User: The target is Delta-buthitoxin-Hj1a from Hottentotta judaicus.

Target sequence: EEVRDAYIAQPHNCVYHCFRDSYCNDLCIKHGAESGECKWFTSSGNACWCVKLPKSEPIKVPGKCH

Starting antibody Fv, numbered sequentially along each chain: VH: QVQLVQSGGGVVQPGRSLKLSCLASGYTFTDFKHNWVKQRPGRGLEWIGRINVYTGRLHYNQDFKDRFTISRDKSKNTLYLQMNSLRPEDTAVYYCARRVNGGLADWGQGTLVTVSS VL: DIQMTQSPSTLSASVGDRVTITCKASENINTALSWYQQKPGKAPKLLIYGASNLQTGVPSRFSGSGSGTDFTLTISSLQPDDFATYYCGQFYSNTGTFGQGTKVEVK

Predicted structure:
């Protein structure tokens, strides 16, 4: 199964904002990743970054969150 | 109140080892990444490495990776720096720091290590 | 590894002066740049995170700007408490790096 590291996305190209690494790790594992962390995203703050997230899961792509 | 209280420093001979401690309180230790930072007398800041306390994942400055080991004990809310084969250039103040919002927001008071014969 | 180059290395200034310190990253780090103040015998103190966000408790005369590779810390009107050494740092990549520091001293 193909995987990649990425910011996991909610619907409409939106990240999961975060404060704690534990939140992101649990979220990423729930979605089939190996692990996760709360990583600086942009001027809009931190977002959950997943390590080895399955390609079946949506990820943040360039563009606006709706 | 967030606190990082450091201990374990001292004067040691070259070739010896020391283990520094950094006790965290006032927040959930496992929620954040933690770092060690070196500062030689009169010099700038030098990043040693970082640990994700929740997962145990480590990243090191390559200059320290072969002699220094970062670890933690989640049950004791304590971050450690194991320093082996110490040299005179390791004489420095060592800081632990918690990473929040991409920056090193909370710092310990610093621990002096002096390596001299 | 990402190198962080600060300038100037030393800056002489008077109370009331506008002070500008720059930091250049060897690679694009977006806005993942933080600024620190350190006084002799003390631990560093975070001033700015995410290039432009003021840390809680830091006076509003401090501001940060920039993105990509070029970043600036500005003190709009220098106060006696601001004579110190300033560092930029990035912890976005797998390895963290600090700039070499800028000492702001009394003219």

Expert: All structures and binding effects here are computed predictions, which only experiments could confirm.

User: On the light chain (L:), L:T31 in CDR-L1 hydrogen-bonds to the target's W40. What does L:T31N do?

Expert: Predicted affinity decreases, so the starting design stays. The variant has no reliable pose to inspect, but asparagine's amide may be a poor stand-in for the threonine hydroxyl beside W40.

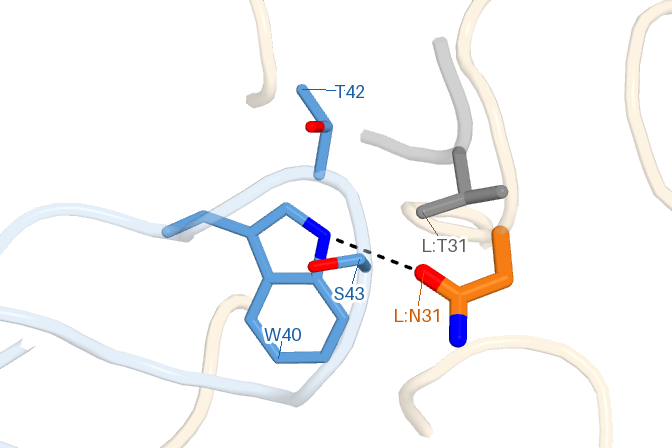
L:T31N near target W40, T42 and S43, with the old side chain gray, the new one orange and target residues blue. Only one of the repeated predictions is pictured each time, with dashes for its possible hydrogen bonds; only those that persist from model to model count as bonds in the text.

User: L:G50 in CDR-L2 only grazes the target's W40. How about L:G50E?

Expert: It scores far below the starting design and cannot be placed on the target with confidence. Glycine has no side chain, so a long, charged glutamate could crowd W40.

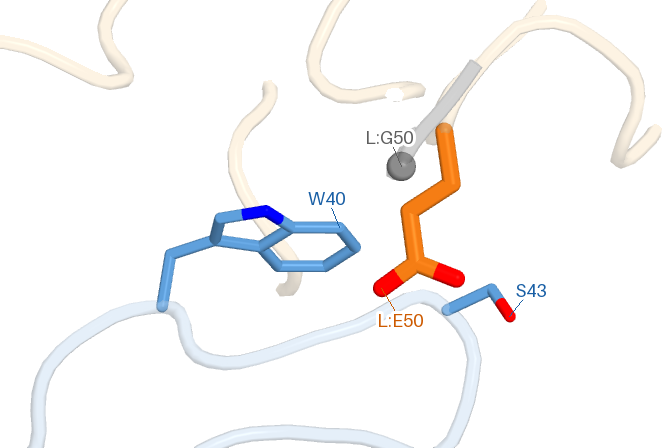
L:G50E beside target W40 and S43.

User: On the heavy chain (H:), H:D31 in CDR-H1 packs against and salt-bridges the target's R20, and hydrogen-bonds to S22 and, backbone to backbone, to D21. H:Y54 in CDR-H2 rests on S22 and N25 and hydrogen-bonds to D26. What happens with H:D31L plus H:Y54N?

Expert: The modelled interface deteriorates sharply, leaving no dependable pose. Leucine cannot make aspartate's polar side-chain bonds, and asparagine lacks tyrosine's broad ring for covering the target's helix. Either loss could be responsible.

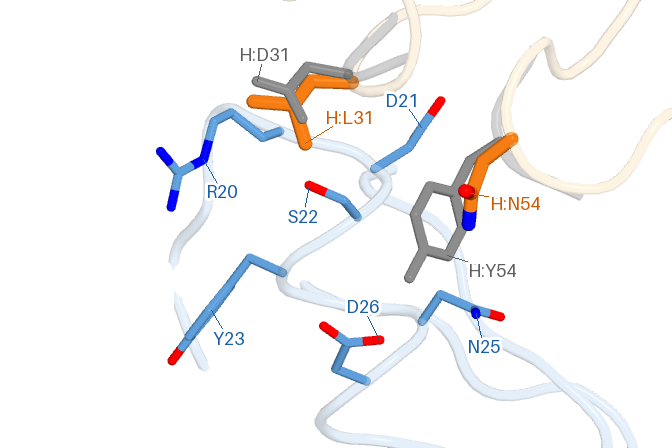
H:D31L and H:Y54N, overlaid on the earlier design's pose, near target R20, D21, S22, N25 and D26.

User: And H:D31R alone, at that same contact with R20, D21 and S22?

Expert: Predicted affinity decreases steeply, again without a trustworthy pose. The substitution puts a bulky positive side chain next to the target's positive R20, plausibly turning attraction into repulsion.

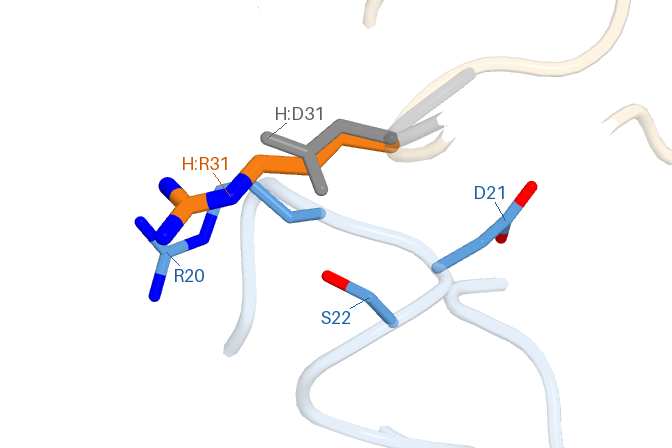
H:D31R, overlaid on the earlier design's pose, near target R20, D21 and S22.

User: L:Y92 in CDR-L3 makes only glancing contact with the target's K39 and W40. What about L:Y92W?

Expert: This variant scores above the starting design and becomes the best design so far. The tryptophan packs against K39, W40 and W49, hydrogen-bonds to Y7 and the W40 backbone, and uses its own backbone to bond with K39. Its larger ring probably fills an aromatic patch that tyrosine hardly reaches. Elsewhere, H:R99 gains a salt bridge to E37, while H:V100 loses contact with F19 and L:A32 with W40.

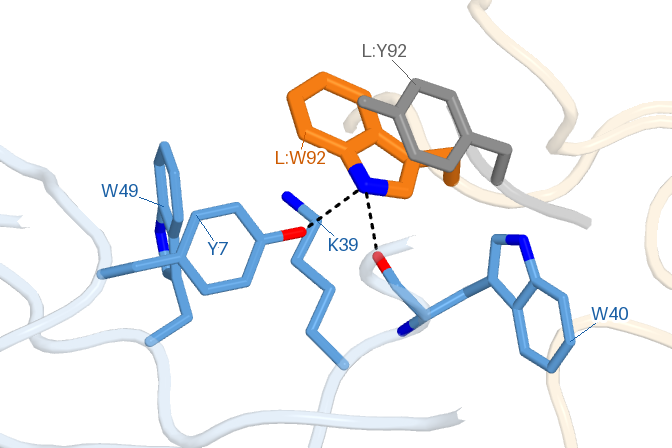
L:Y92W among target Y7, K39, W40 and W49.

User: That leaves H:V100 in CDR-H3 without a steady target contact. How does H:V100P fare?

Expert: The modelled interface improves, and the substitution is carried forward. The backbone at H:P100 now hydrogen-bonds to the target's N46, although H:R99 loses its bridge to E37 and H:N101 its packing on W40. Proline restricts backbone motion, so it may hold the loop in a shape suited to N46.

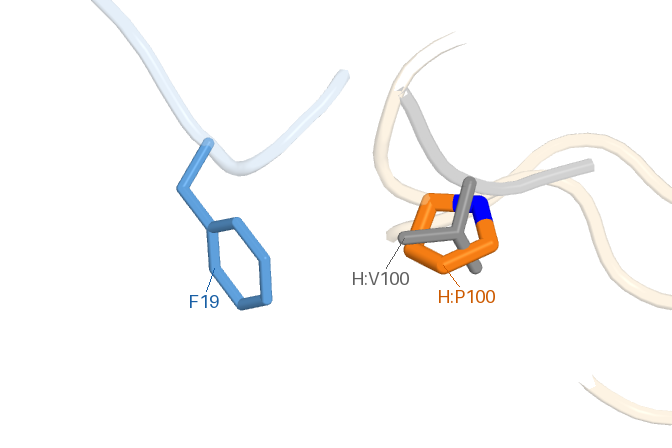
H:V100P near target F19.

User: H:N52 in CDR-H2 packs against the target's D21, and L:T31 still bonds to W40. What do H:N52V and L:T31D do together?

Expert: Predicted affinity increases greatly, making this the best design so far. H:V52 packs against both D21 and E37. L:D31 keeps the W40 bond, packs on T42 and hydrogen-bonds to the S43 backbone. H:R50 gains a salt bridge to E37, while H:K33 loses packing on D21, and the H:Y54 bond to D26 and H:R57 bond to S35 disappear.

Valine may fit more snugly, and aspartate, with two acceptor oxygens, may suit this loop better than asparagine does. Neither substitution can be credited separately.

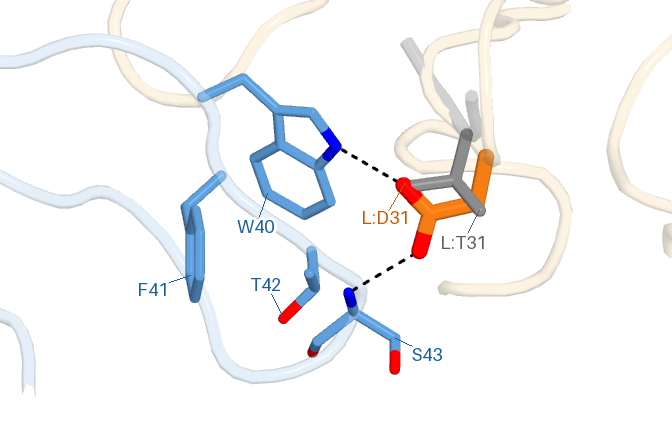
L:T31D beside target W40, F41, T42 and S43.

User: H:T28 in CDR-H1 has no stable target contact, and H:N101 in CDR-H3 hydrogen-bonds to the target's N46. What about H:T28D with H:N101R?

Expert: The variant scores level with the best design so far and is not kept. H:D28 forms a salt bridge with R20, and H:R101 trades the N46 bond for packing on W40. Among other shifts, H:R50 loses its bridge to E37, so gains and losses may cancel.

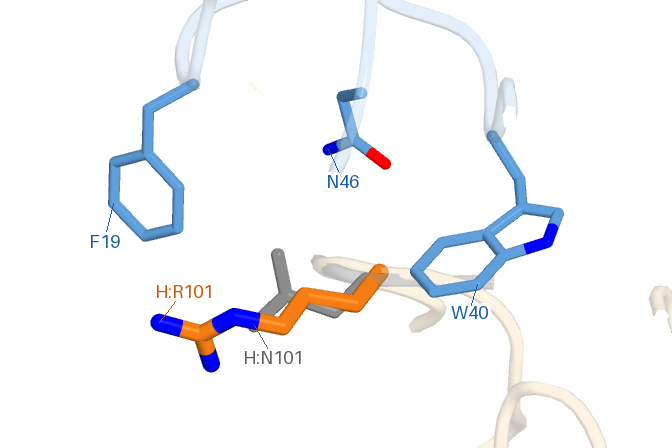
H:N101R near target F19, W40 and N46.

User: H:K33 in CDR-H1 salt-bridges the target's D21 and E37, packs on E37, and hydrogen-bonds to D21 and the C38 backbone. H:R50 in CDR-H2 also bridges to E37. What follows from H:K33P and H:R50H?

Expert: Predicted affinity is essentially unchanged, and neither is adopted. H:P33 merely brushes D21, H:H50 has no lasting contact, and H:V52 loses its packing on D21. New hydrogen bonds link H:D31 to the S22 backbone and L:W92 to Y7, but the contacts do not really explain why losing those salt bridges costs so little.

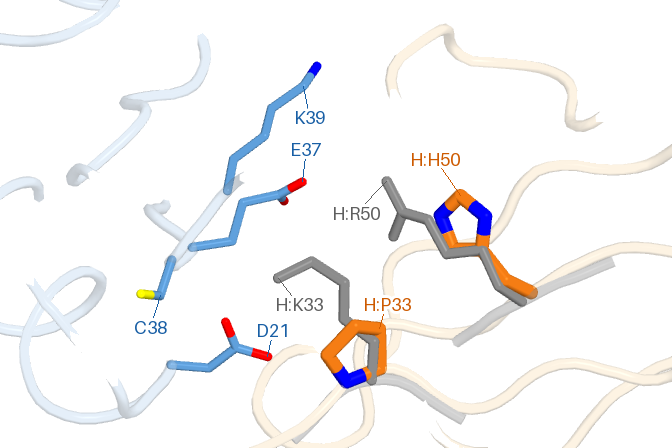
H:K33P and H:R50H near target D21, E37, C38 and K39.

User: H:G102 in CDR-H3 lightly touches the target's W40 and N46, while framework residue L:Y49 packs against W40. How do H:G102P and L:Y49S compare?

Expert: The pair scores far below the best design so far. H:P102 packs on W40, but L:S49 no longer holds any target contact, and the backbone bonds from H:P100 to N46 and from L:W92 to K39 vanish. Removing the aromatic ring may leave W40 poorly supported, or a second proline may distort CDR-H3, or both.

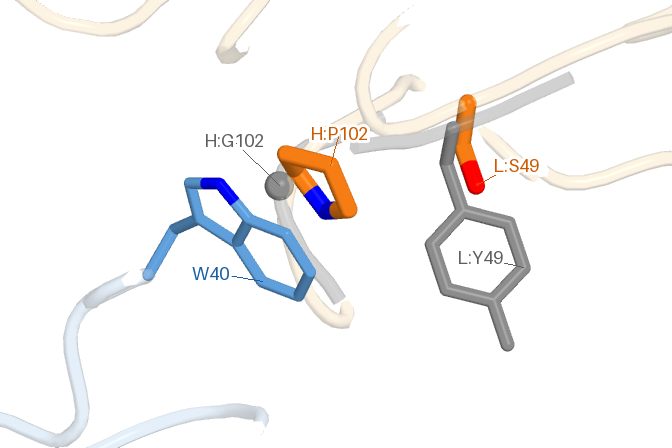
H:G102P and L:Y49S around target W40.

User: H:T30 in CDR-H1 makes no consistent contact with the target. Does H:T30E matter?

Expert: The modelled interface holds steady, so threonine stays. The glutamate finds no partner either, which probably explains the neutral result. Nearby, H:D31 gains a bond to the S22 backbone and H:K33 loses its backbone bond to D21.

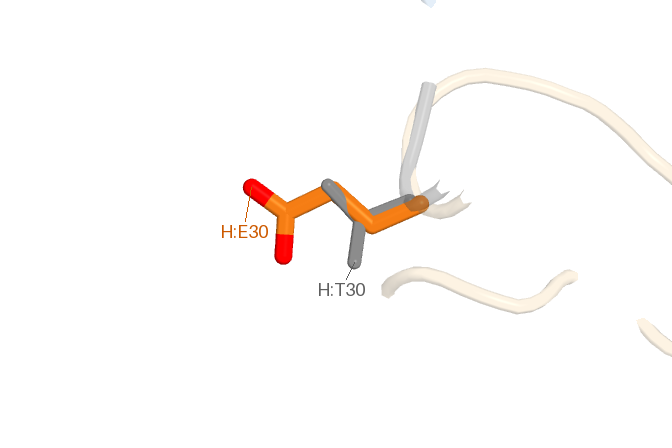
H:T30E, with no target residue close enough to draw.

User: What about H:T28D by itself, where the threonine has no steady partner?

Expert: It scores about the same as the best design so far and is set aside. This time the aspartate only skims the target's R20, suggesting that the earlier salt bridge is a fragile contact at the interface's edge.

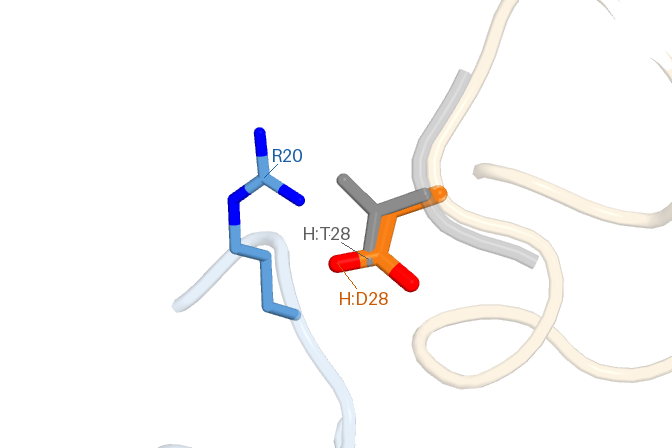
H:T28D near target R20.

User: H:D31 currently packs on the target's R20 and bonds to S22 and the D21 backbone. H:R57 in CDR-H2 salt-bridges E34 and packs on V51. What is the effect of H:D31S with H:R57H?

Expert: Predicted affinity decreases, and both are dropped. H:S31 keeps the R20 packing and D21 backbone bond and adds a hydrogen bond to R20, but loses S22. H:H57 makes no steady contact. The cost could come from removing the acid near R20, from histidine lacking arginine's reach and charge, or from both.

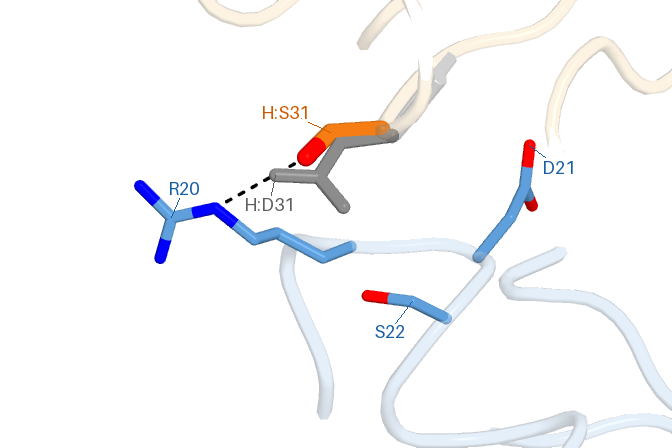
H:D31S beside target R20, D21 and S22.

User: H:F32 in CDR-H1 packs against the target's F19, and H:R99 in CDR-H3 now has no stable contact. How about H:F32I and H:R99E?

Expert: The modelled interface improves, giving a new best design so far. H:I32 only grazes F19 and D21, and H:E99 has no steady partner, so their own contacts do not explain it. The effect may be indirect: H:N101 regains packing on W40, L:W92 bonds to Y7 and H:D31 to the S22 backbone. Meanwhile, H:K33 loses its backbone bond to D21 and H:R50 its bridge to E37.

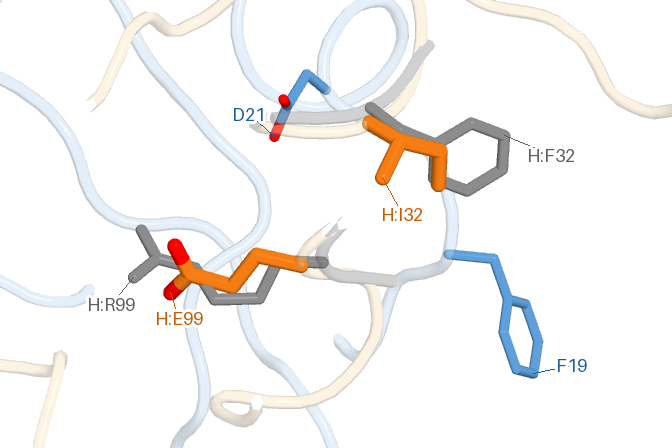
H:F32I and H:R99E near target F19 and D21.

User: H:D31 now touches the target's R20 and bonds to D21 and to both backbone and side chain of S22. L:S52 in CDR-L2 just brushes S43. What do H:D31E and L:S52L give?

Expert: They score on a par with the best design so far, which stays. H:E31 packs on R20 and S22 and still bonds to D21 and S22, so a longer acid seems able to do the same job. L:L52 has no lasting contact. L:N53 gains a bond to S43, while L:D31 loses packing on T42.

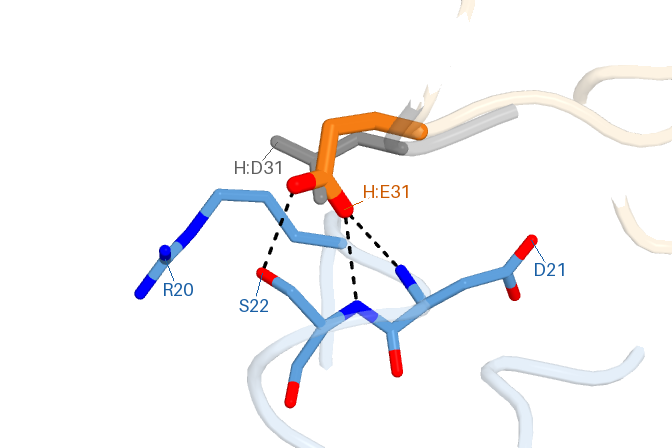
H:D31E beside target R20, D21 and S22.

User: H:N101 packs on the target's W40 and hydrogen-bonds to N46. What does H:N101R do alone?

Expert: Predicted affinity barely moves, so asparagine remains. Arginine keeps the W40 packing but gives up the N46 bond, suggesting that this side chain's bond is dispensable while it lies against W40.

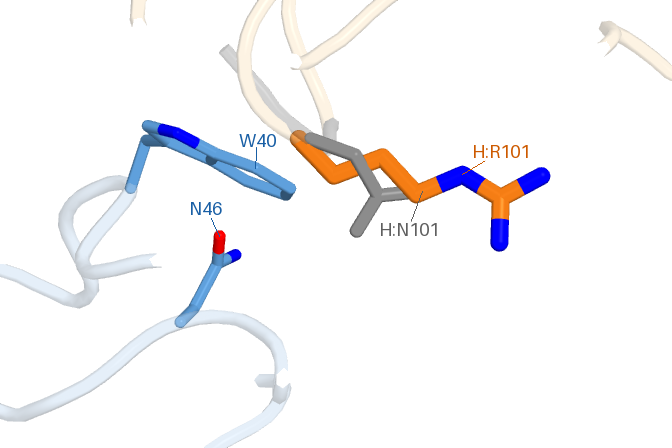
H:N101R near target W40 and N46.

User: Which design comes out best overall, and what does this target want from a binder?

Expert: The best carries H:F32I, H:N52V, H:R99E, H:V100P, L:T31D and L:Y92W. It scores far above the starting design, with a confidently predicted interface.

Final sequence: VH: QVQLVQSGGGVVQPGRSLKLSCLASGYTFTDIKHNWVKQRPGRGLEWIGRIVVYTGRLHYNQDFKDRFTISRDKSKNTLYLQMNSLRPEDTAVYYCAREPNGGLADWGQGTLVTVSS VL: DIQMTQSPSTLSASVGDRVTITCKASENINDALSWYQQKPGKAPKLLIYGASNLQTGVPSRFSGSGSGTDFTLTISSLQPDDFATYYCGQFWSNTGTFGQGTKVEVK

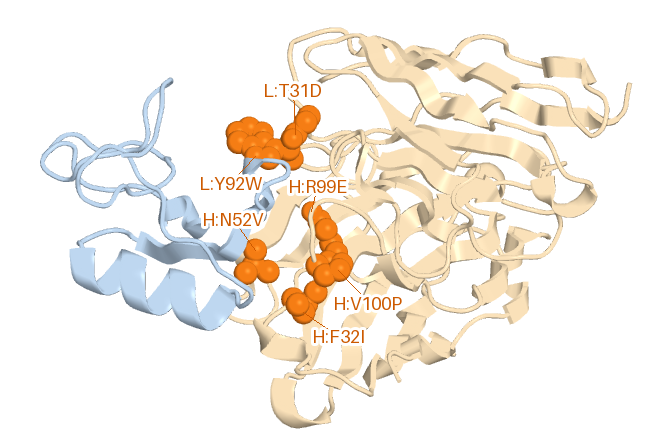
The final complex, with the target pale blue, the binder pale orange and side chains that differ from the start as orange spheres.

The predictions favor surrounding the target's W40: a large aromatic at L:W92 that also reaches Y7, K39 and W49, the ring of L:Y49, and an acceptor at L:D31 that also bonds to S43. Proline suits H:P100, whose backbone bonds to N46.

Around the target's R20, D21 and S22, they favor aspartate or glutamate at H:31. Compact H:V52 packs against D21 and E37, H:Y54 covers S22 and N25, and long, positive H:R57 reaches E37 and V51, though their support comes only from paired substitutions. The H:K33 salt bridges appear replaceable, and acids at H:28 or H:30 add little.

The predictions argue against arginine at H:31, glutamate at L:50 and asparagine at L:31. They also disfavor three pairs, whose members cannot be judged separately: H:D31L with H:Y54N, H:D31S with H:R57H, and H:G102P with L:Y49S.